# A helical minibinder at the surface of a ketosteroid isomerase-like protein

The target is a ketosteroid isomerase-like protein from Actinomycetospora: MSTHEILAVLTEQHAAIAAGDAERAMATAAPDAVVFDLAPPLVQHTGVAELADWIASFGAPPVLAHHDPVVHADGDVALVHALTSMTGDKGGEFTLWFRSTIGLRRLDGRWLVVHRHESVPFHMDGSFRAAVELAPGAVV

The starting design is an 83-residue minibinder: HKTLEELFEEFDRKMEQAVASLGDAEEFKKLEKEIDEILRQIREKVRTGGKPNAEEYRRQIQVLAIRAFFLGELYNYVQRQLQ

Folding the sequences together gives this model.
Amino acid sequence: MSTHEILAVLTEQHAAIAAGDAERAMATAAPDAVVFDLAPPLVQHTGVAELADWIASFGAPPVLAHHDPVVHADGDVALVHALTSMTGDKGGEFTLWFRSTIGLRRLDGRWLVVHRHESVPFHMDGSFRAAVELAPGAVV
Amino acid sequence: HKTLEELFEEFDRKMEQAVASLGDAEEFKKLEKEIDEILRQIREKVRTGGKPNAEEYRRQIQVLAIRAFFLGELYNYVQRQLQ
């Protein structure tokens, strides 16, 4: 029961972004949600206007999806983790894969995102550069 | 006219110019559009050019586009720091 409601919040955010609707997307998160994004700063502080500008920076609104998300819910708290894809448009389509860990709380009868943490691993070839080109293999 | 190698070199030059222009919104946005056009040309040349290494080039193109995406993220960050 709660699993479907929790996942619906996450898919609503992605649907809103794909529709170019930043207000609708931001409505899925608590106003004091904490975001650790892939890009600086160390803690992301963006509002509706910044999200709208971000969406508009692509040739078409980006499409995101959580793949095989795992939900752990207990009472009014939930933890979700997944591999996440973003398909964007920079001179044509590209897809970026990253790891997502998402915290939610049920507040006033609604599930809202209170935390999002995104990461990519490092290349372990001595360079330690961010491994932004990884994707689930042919097995997945 | 341009070879695939020349397009890759042009991409790198424009990326370097864009990084040097992070504080100049007008110049950065001009370079960002040029980078997008270079990517489009690279994709077209790979699609029409040849079959050897096609999958390797597609992977390279993904990396270039991801770099261009993160260049935009860096620009957003720098511009916020200047405000």
């Amino acid at each position: 029961m709660s699993t479907h409601e929790i996942l619906a919040v996450l898919t609503e955010q992605h649907a809103a972004i794909a529709a170019g609707d930043a207000e609708r997307a931001m409505a899925t998160a608590a106003p004091d949600a904490v975001v650790f994004d892939l890009a600086p700063p160390l803690v992301q502080h963006t509002g509706v206007a910044e999200l709208a500008d971000w969406i508009a920076s692509f040739g078409a609104p980006p499409v995101l999806a959580h793949h095989d998300p795992v939900v752990h819910a207990d009472g009014d708290v939930a933890l979700v983790h997944a591999l996440t894809s973003m398909t964007g448009d920079k001179g044509g389509e590209f897809t970026l894969w990253f790891r997502s860990t998402i915290g939610l709380r049920r507040l006033d009868g609604r599930w809202l995102v209170v935390h999002r943490h995104e990461s990519v691993p490092f290349h372990m070839d001595g360079s330690f550069r961010a491994a932004v080109e990884l994707a689930p293999g042919a097995v997945v | 006219h341009k070879t695939l190698e020349e397009l890759f070199e042009e991409f790198d030059r424009k990326m370097e110019q864009a990084v040097a222009s992070l504080g100049d919104a007008e110049e950065f946005k001009k370079l960002e559009k040029e980078i997008d056009e270079i990517l489009r040309q690279i994709r077209e040349k790979v699609r029409t050019g040849g079959k050897p290494n096609a999958e390797e080039y597609r992977r390279q193109i993904q990396v270039l586009a991801i770099r261009a995406f993160f260049l935009g993220e860096l620009y957003n960050y720098v511009q916020r720091q200047l405000q």

Binder helix 3 lies across a hydrophobic patch formed by target Trp54, Phe58, Met86, Phe94 and Leu96, reaching from the strand backbone at target Thr95 to target Pro40 and Pro41. Binder helix 2 meets the target loop of Lys90, Gly91 and Gly92.

All structures here are modelled, and their effects on binding are predicted rather than measured. Every mutation is in the binder, and each mutant is built on and compared with the best design so far, called the reference.

## The strand edge and its neighbouring loop

The first mutant changes aspartate 36 to asparagine, glutamine 62 to asparagine and asparagine 76 to arginine. It is predicted to be a better binder than the start, and becomes the reference. The shorter Asn62 gives up a hydrogen bond to the backbone of target Glu93, but still bonds to that of target Thr95 and rests against target Phe94. Binder Asn36 adds contact with target Gly91, while binder Arg76 just reaches target Trp54 and Ser57. No single mutation can be credited.

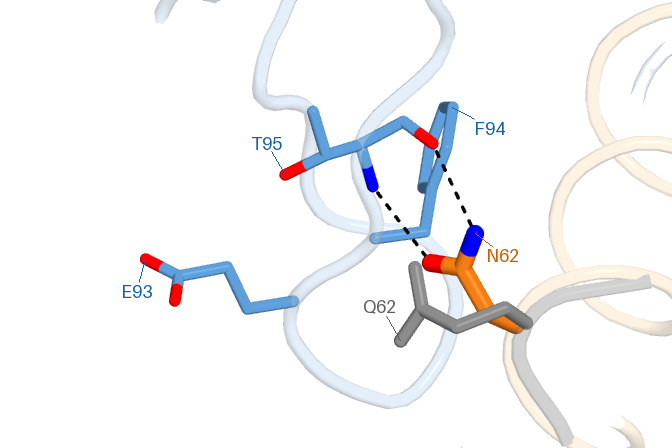
Glutamine 62 to asparagine, with the old side chain gray, the new one orange, and target Glu93, Phe94 and Thr95 blue. In every panel, a dashed line is a polar contact in that particular model; the text goes by what most predictions agree on, which may be fewer bonds.

According to the prediction, changing leucine 39 to isoleucine, arginine 40 to asparagine and tyrosine 77 to phenylalanine makes the binder worse at holding the target. Ile39 grazes the target loop as leucine does, Asn40 sits closer against target Gly91, and Phe77 still covers target Pro40 and Pro41. These contacts do not explain the loss.

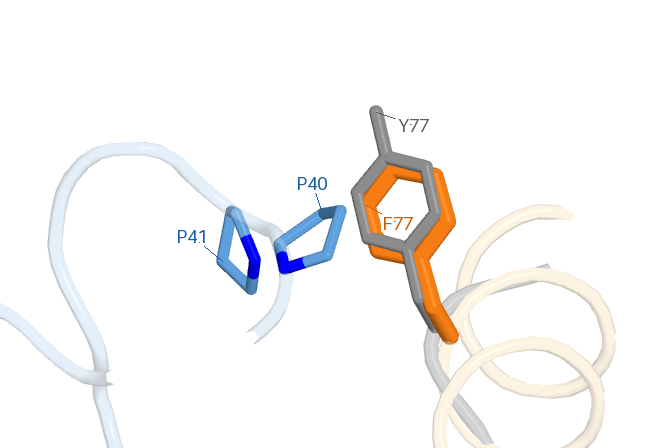
Tyrosine 77 to phenylalanine, beside target Pro40 and Pro41.

With leucine 39 to methionine, glutamate 73 to glutamine and tyrosine 77 to phenylalanine, the modelled interaction loses strength. Gln73 keeps the hydrogen bond to target Trp54 and removes a negative charge near target Asp37, but loses contact with target Ala39. Met39 settles against target Gly91, while binder Asn36 leaves target Lys90. Lost packing may outweigh any relief of repulsion.

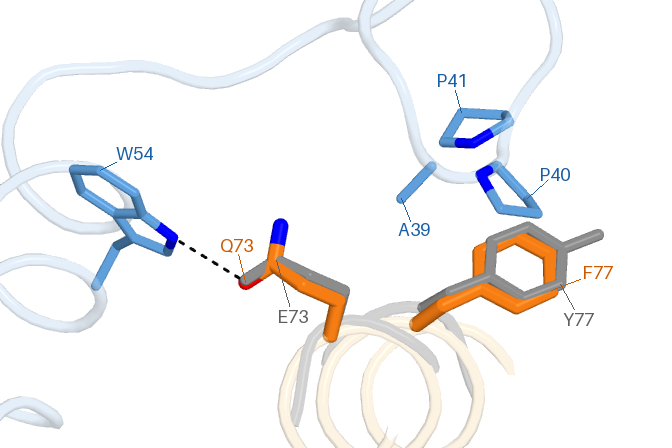
Glutamate 73 to glutamine and tyrosine 77 to phenylalanine, with target Ala39, Pro40, Pro41 and Trp54.

The next mutant takes leucine 39 to serine, asparagine 62 to tyrosine and tyrosine 77 to phenylalanine. Predicted binding goes down sharply. Ser39 gains a hydrogen bond to the backbone of target Gly91, but Tyr62 loses the one to target Thr95 and only skims target Phe94. A bulky ring probably cannot meet the strand as a small amide does.

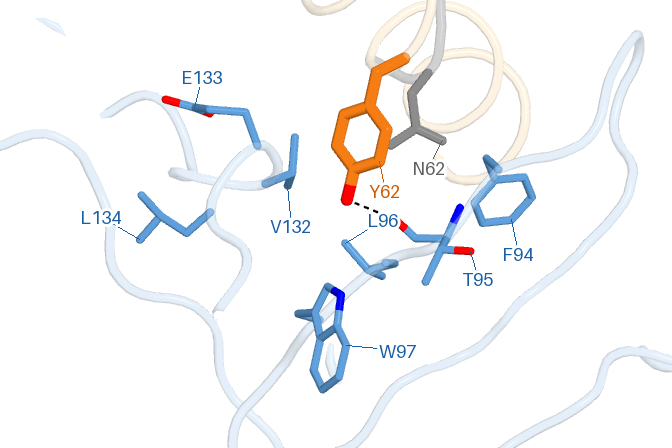
Asparagine 62 to tyrosine, near target Phe94, Thr95, Val132 and Glu133.

The form carrying leucine 39 to alanine, arginine 43 to isoleucine and arginine 76 to phenylalanine is predicted to perform far worse than the reference. Arg43 hydrogen-bonds to the target backbone at Lys90, Gly91 and Glu93, whereas isoleucine has no side-chain donor and hardly reaches the loop. That loss plausibly matters, although Phe76 gains packing against target Asp53 and Ser57.

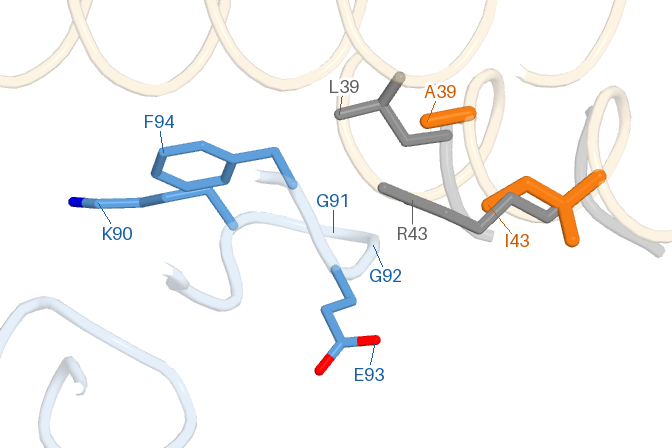
Arginine 43 to isoleucine and leucine 39 to alanine, along target Lys90 through Phe94.

Changing asparagine 62 to glutamine, isoleucine 66 to glutamine and tyrosine 77 to phenylalanine is predicted to reduce affinity. Gln62 recovers its hydrogen bond to the backbone of target Glu93. Gln66 bonds to the backbone of target Thr95 but gives up isoleucine's contacts with target Phe94 and Val132. Polar groups must shed water to enter an interface, and the added bonds may not repay that cost.

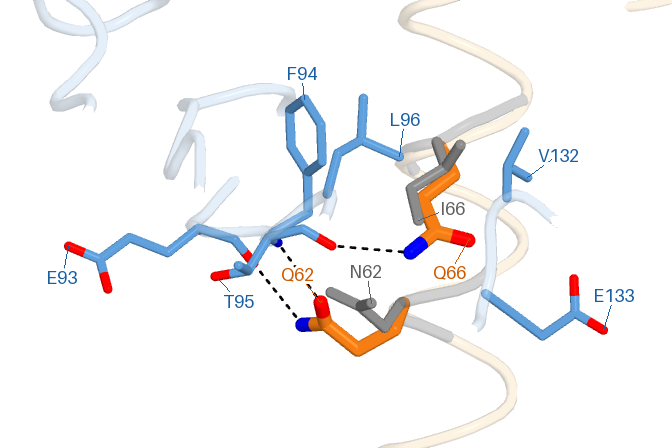
Isoleucine 66 to glutamine and asparagine 62 to glutamine, with target Glu93 through Leu96 and Val132.

## The aromatic patch and its flanks

With arginine 76 to tyrosine, tyrosine 77 to serine and arginine 80 to tryptophan, the mutant is expected to be a far worse binder. Tyr76 engages target Asp53 and Ser57, and Trp80 lies against target Glu50. Ser77 bonds to the backbone of target Pro40 but no longer covers the proline pair. Aromatic rings stack well on proline, and the new contacts may be a poor substitute.

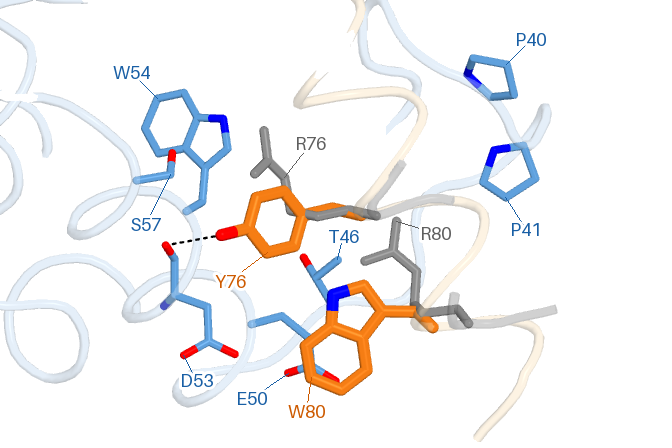
Arginine 76 to tyrosine and arginine 80 to tryptophan, near target Glu50, Asp53 and Ser57.

In the prediction, asparagine 62 to aspartate, isoleucine 66 to arginine and glutamate 73 to phenylalanine leave the binder far worse at holding the target. Asp62 lacks the amide donor and loses the bond to target Thr95, while Phe73 touches target Trp54 without hydrogen-bonding to it. Arg66 reaches the target backbone at Thr95 and Val132, but its charge may be costly in such nonpolar surroundings.

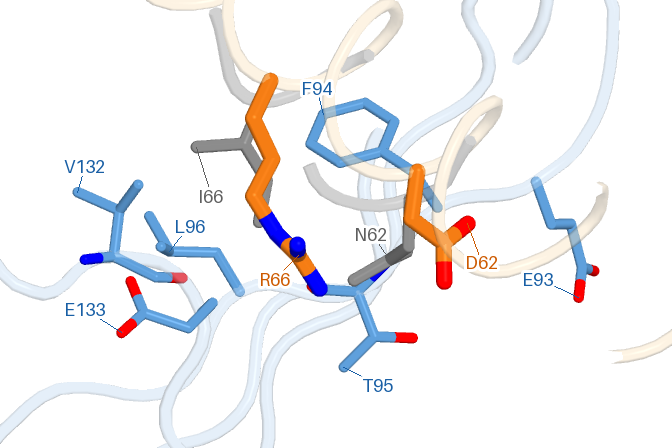
Isoleucine 66 to arginine and asparagine 62 to aspartate, with target Phe94, Thr95 and Val132.

Another mutant changes asparagine 36 to phenylalanine, leucine 39 to tyrosine and tyrosine 77 to phenylalanine. Its computed interaction is much weaker. Tyr39 lies on target Gly91 and Gly92 and bonds to the backbone of target Glu93. However, binder Glu32 loses its salt bridge to target Lys90, and binder Arg43 loses part of its hold on the loop. The larger rings may displace more useful contacts.

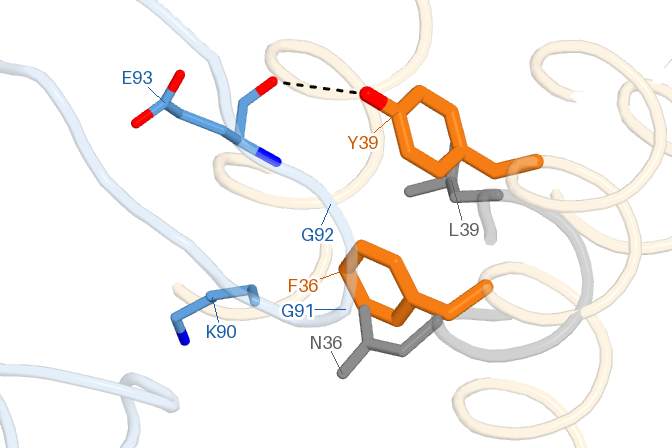
Asparagine 36 to phenylalanine and leucine 39 to tyrosine, beside target Lys90 through Glu93.

With glutamate 32 to aspartate, arginine 67 to glutamate and phenylalanine 69 to tyrosine, predicted binding goes up, and this mutant becomes the reference. Tyr69 stays against target Phe58, Met86 and Phe94, leaves target Leu96, and now hydrogen-bonds to target Trp54. Tyrosine seems suited to a hydrophobic patch with a polar partner at its edge. Asp32 keeps the salt bridge, Glu67 makes no lasting contact, and binder Arg40 gains a bond from its own backbone to that of target Gly91. The gain belongs to the mutations as a group.

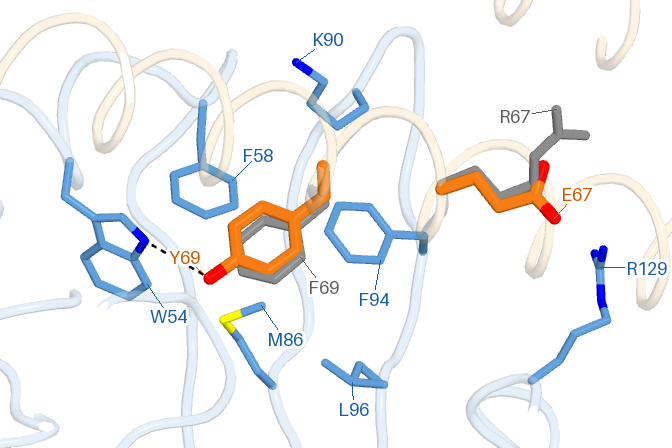
Phenylalanine 69 to tyrosine and arginine 67 to glutamate, with target Trp54, Phe58, Met86, Phe94 and Arg129.

The form with asparagine 36 to tyrosine, tyrosine 69 to phenylalanine and tyrosine 77 to phenylalanine is predicted to perform worse than this new reference. Tyr36 spreads from target Lys90 onto target Gly59, Asp89 and Gly91. Phe69 cannot hydrogen-bond to target Trp54, and the backbone bond from binder Arg40 disappears. This fits a useful role for the Tyr69 hydroxyl without isolating it.

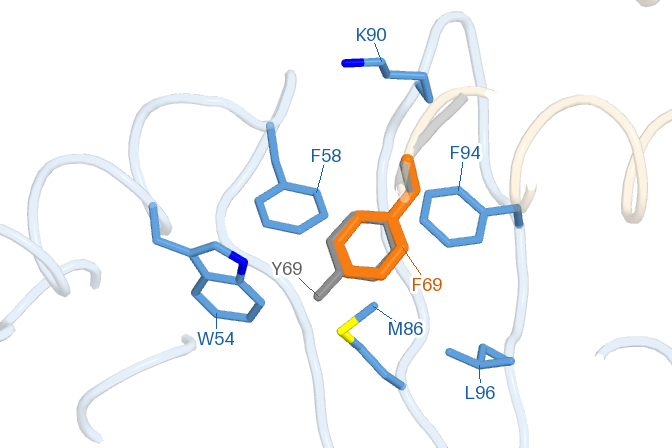
Tyrosine 69 to phenylalanine, among target Trp54, Phe58, Met86 and Phe94.

Changing valine 63 to asparagine, tyrosine 69 to leucine and arginine 76 to tyrosine is predicted to reduce affinity greatly. Leu69 remains on the patch but loses target Trp54, and Asn63 loosens the contact with target Glu133. In this reference, Arg76 bonds to the backbone of target Glu50, whereas Tyr76 bonds to that of target Asp53. Hydrophobicity alone may be insufficient at position 69.

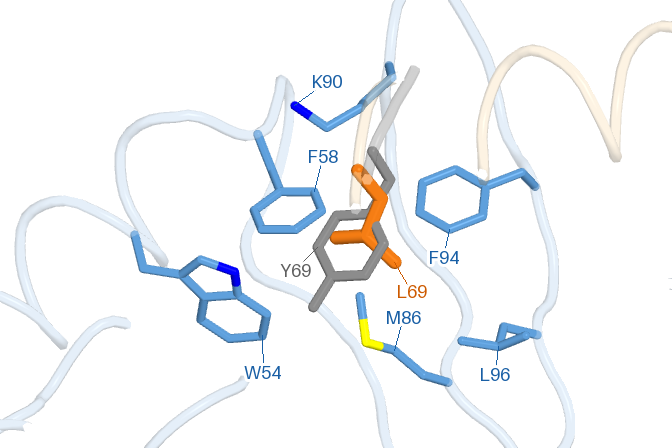
Tyrosine 69 to leucine, with target Trp54, Phe58, Met86, Lys90 and Phe94.

Asparagine 62 to isoleucine, alanine 65 to valine and glutamate 67 to aspartate give a far worse predicted binder. Ile62 trades target Phe94 and the Thr95 backbone bond for contact with target Glu133, and Asp67 brushes target Arg129. Val65 adds contact with target Lys90, while binder Leu39 and Arg40 lose their loop contacts, perhaps because the added bulk alters the fit.

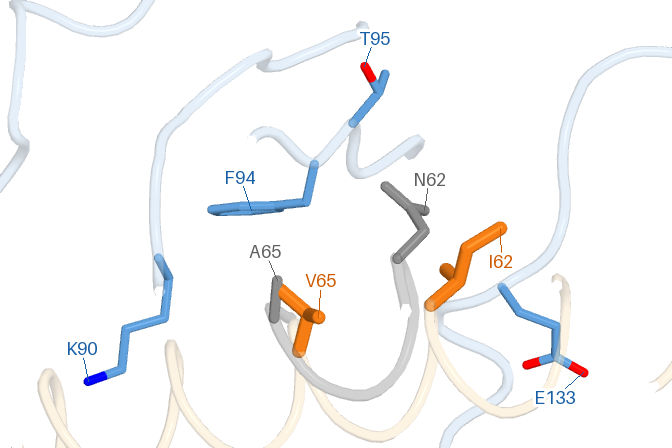
Alanine 65 to valine and asparagine 62 to isoleucine, near target Lys90, Phe94, Thr95 and Glu133.

## The rim and the target's Lys90 loop

According to the prediction, leucine 39 to glutamine, leucine 74 to valine and arginine 76 to glutamate make the binder much worse at holding the target. The binder shifts position, none of the new residues keeps a stable contact, and the salt bridge to target Lys90 breaks. Glu76 may be repelled by target Glu50 and Asp53, an acidic surface that arginine complements.

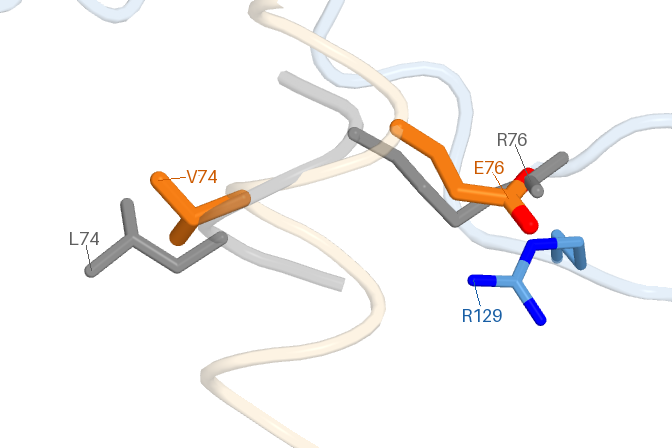
Arginine 76 to glutamate and leucine 74 to valine, with the old binder laid onto the new pose and target Arg129 drawn.

With asparagine 36 to arginine, asparagine 62 to glutamine and arginine 80 to leucine, the modelled interaction loses a great deal of strength. Gln62 retains the strand contacts, and Leu80 gives up only glancing ones. Arg36 bonds to the backbone of target Ser57 but brings positive charge beside target Lys90, which loses its salt bridge to binder Asp32. Repulsion is a plausible contributor.

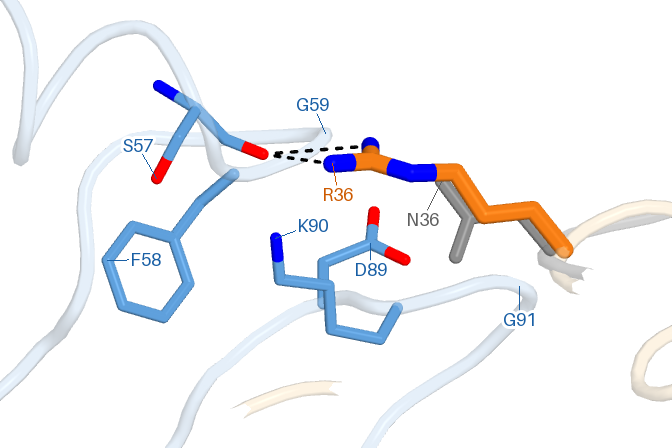
Asparagine 36 to arginine, near target Ser57, Asp89 and Lys90.

The next mutations are asparagine 36 to aspartate, arginine 40 to glutamine and arginine 43 to methionine. Predicted binding goes down. Asp36 and Gln40 touch target Gly91, and Met43 touches target Gly92, but the hydrogen bonds from positions 40 and 43 are gone. Glycine offers little besides backbone, so packing alone probably holds this loop poorly.

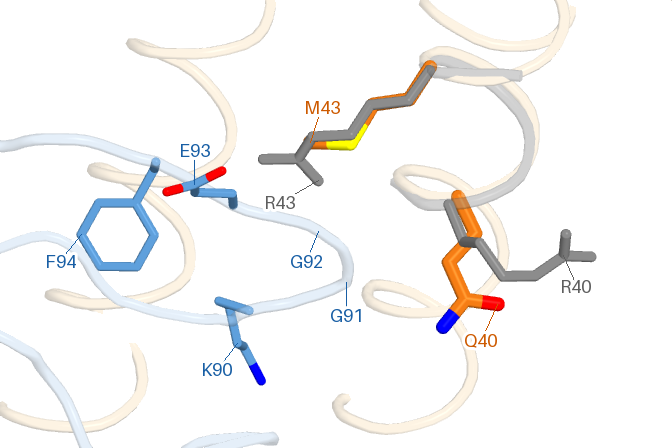
Arginine 43 to methionine and arginine 40 to glutamine, along target Lys90 through Phe94.

## Around the target's Phe94

The form carrying arginine 43 to isoleucine, tyrosine 69 to histidine and arginine 80 to glutamine is expected to perform worse than the reference. Ile43 again forfeits the backbone bonds, and Gln80 only grazes target Glu50. His69 keeps target Phe58 and Phe94 but loses target Trp54 and Met86, suggesting that its smaller ring cannot span the patch.

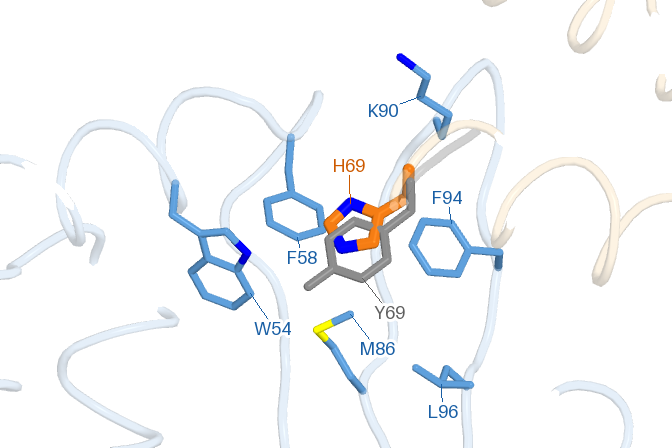
Tyrosine 69 to histidine, among target Trp54, Phe58, Met86 and Phe94.

Changing arginine 40 to phenylalanine, alanine 65 to methionine and arginine 76 to tyrosine is predicted to reduce affinity sharply. Met65 extends beyond target Phe94 to Gly92 and Glu93, but Phe40 and Tyr76 find no steady partner, and binder Asp32, Asn36 and Leu39 all release target Lys90. A long side chain at position 65 may wedge the surfaces apart.

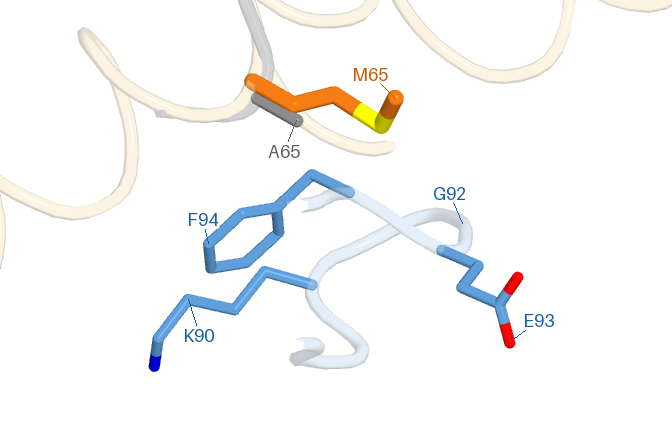
Alanine 65 to methionine, beside target Lys90, Gly92, Glu93 and Phe94.

With aspartate 32 to serine, alanine 65 to glutamate and tyrosine 69 to glutamate, the mutant is predicted to be a far worse binder. Ser32 loses the salt bridge to target Lys90. Glu69 forms its own and still bonds to target Trp54, but leaves target Met86. Both new glutamates lie against target Phe94, where burying charge probably costs more than these bonds return.

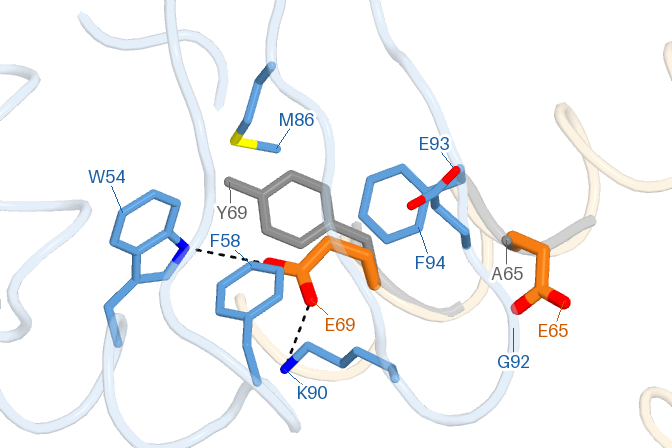
Tyrosine 69 to glutamate and alanine 65 to glutamate, with target Trp54, Met86, Lys90 and Phe94.

## The whole interface

The best design carries Asp32, Asn36, Asn62, Glu67, Tyr69 and Arg76 as its changes from the start. It is predicted to bind far better than the starting design, and its interface is modelled with confidence.

Its sequence is: HKTLEELFEEFDRKMEQAVASLGDAEEFKKLDKEINEILRQIREKVRTGGKPNAEEYRRQINVLAIEAYFLGELYRYVQRQLQ

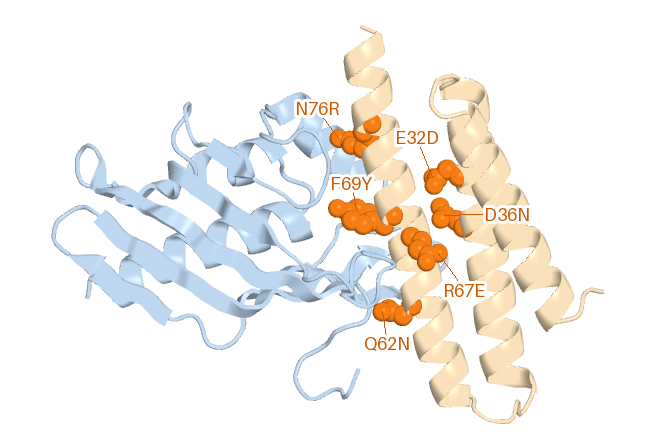
The final complex, with the target pale blue, the binder pale orange and the side chains that differ from the start as orange spheres.

Because the mutations come in groups, the preferences at each position are inferences. On binder helix 3, the predictions favor a compact hydrophobic core: a small Ala65 against target Phe94, nonpolar Ile66 and Phe70 over target Leu96, and Tyr69 spanning the aromatic patch to bond with target Trp54. Around it, they favor a short amide at position 62 for the backbone of target Thr95, glutamate at 73 for target Trp54, arginine at 76 beside target Glu50 and Asp53, and tyrosine at 77 on the target prolines. Every mutant with Phe77 fares worse, though it keeps the proline contacts and is never tested alone.

On binder helix 2, the predictions favor an acid at position 32 to pair with target Lys90, modest side chains at 36 and 39, and Arg40 and Arg43 holding the target loop by its backbone. They disfavor charge in the hydrophobic core, like charges facing each other at the rim, and extra bulk at 36, 39, 62 or 65, where new contacts tend to come at the expense of existing hydrogen bonds or the salt bridge.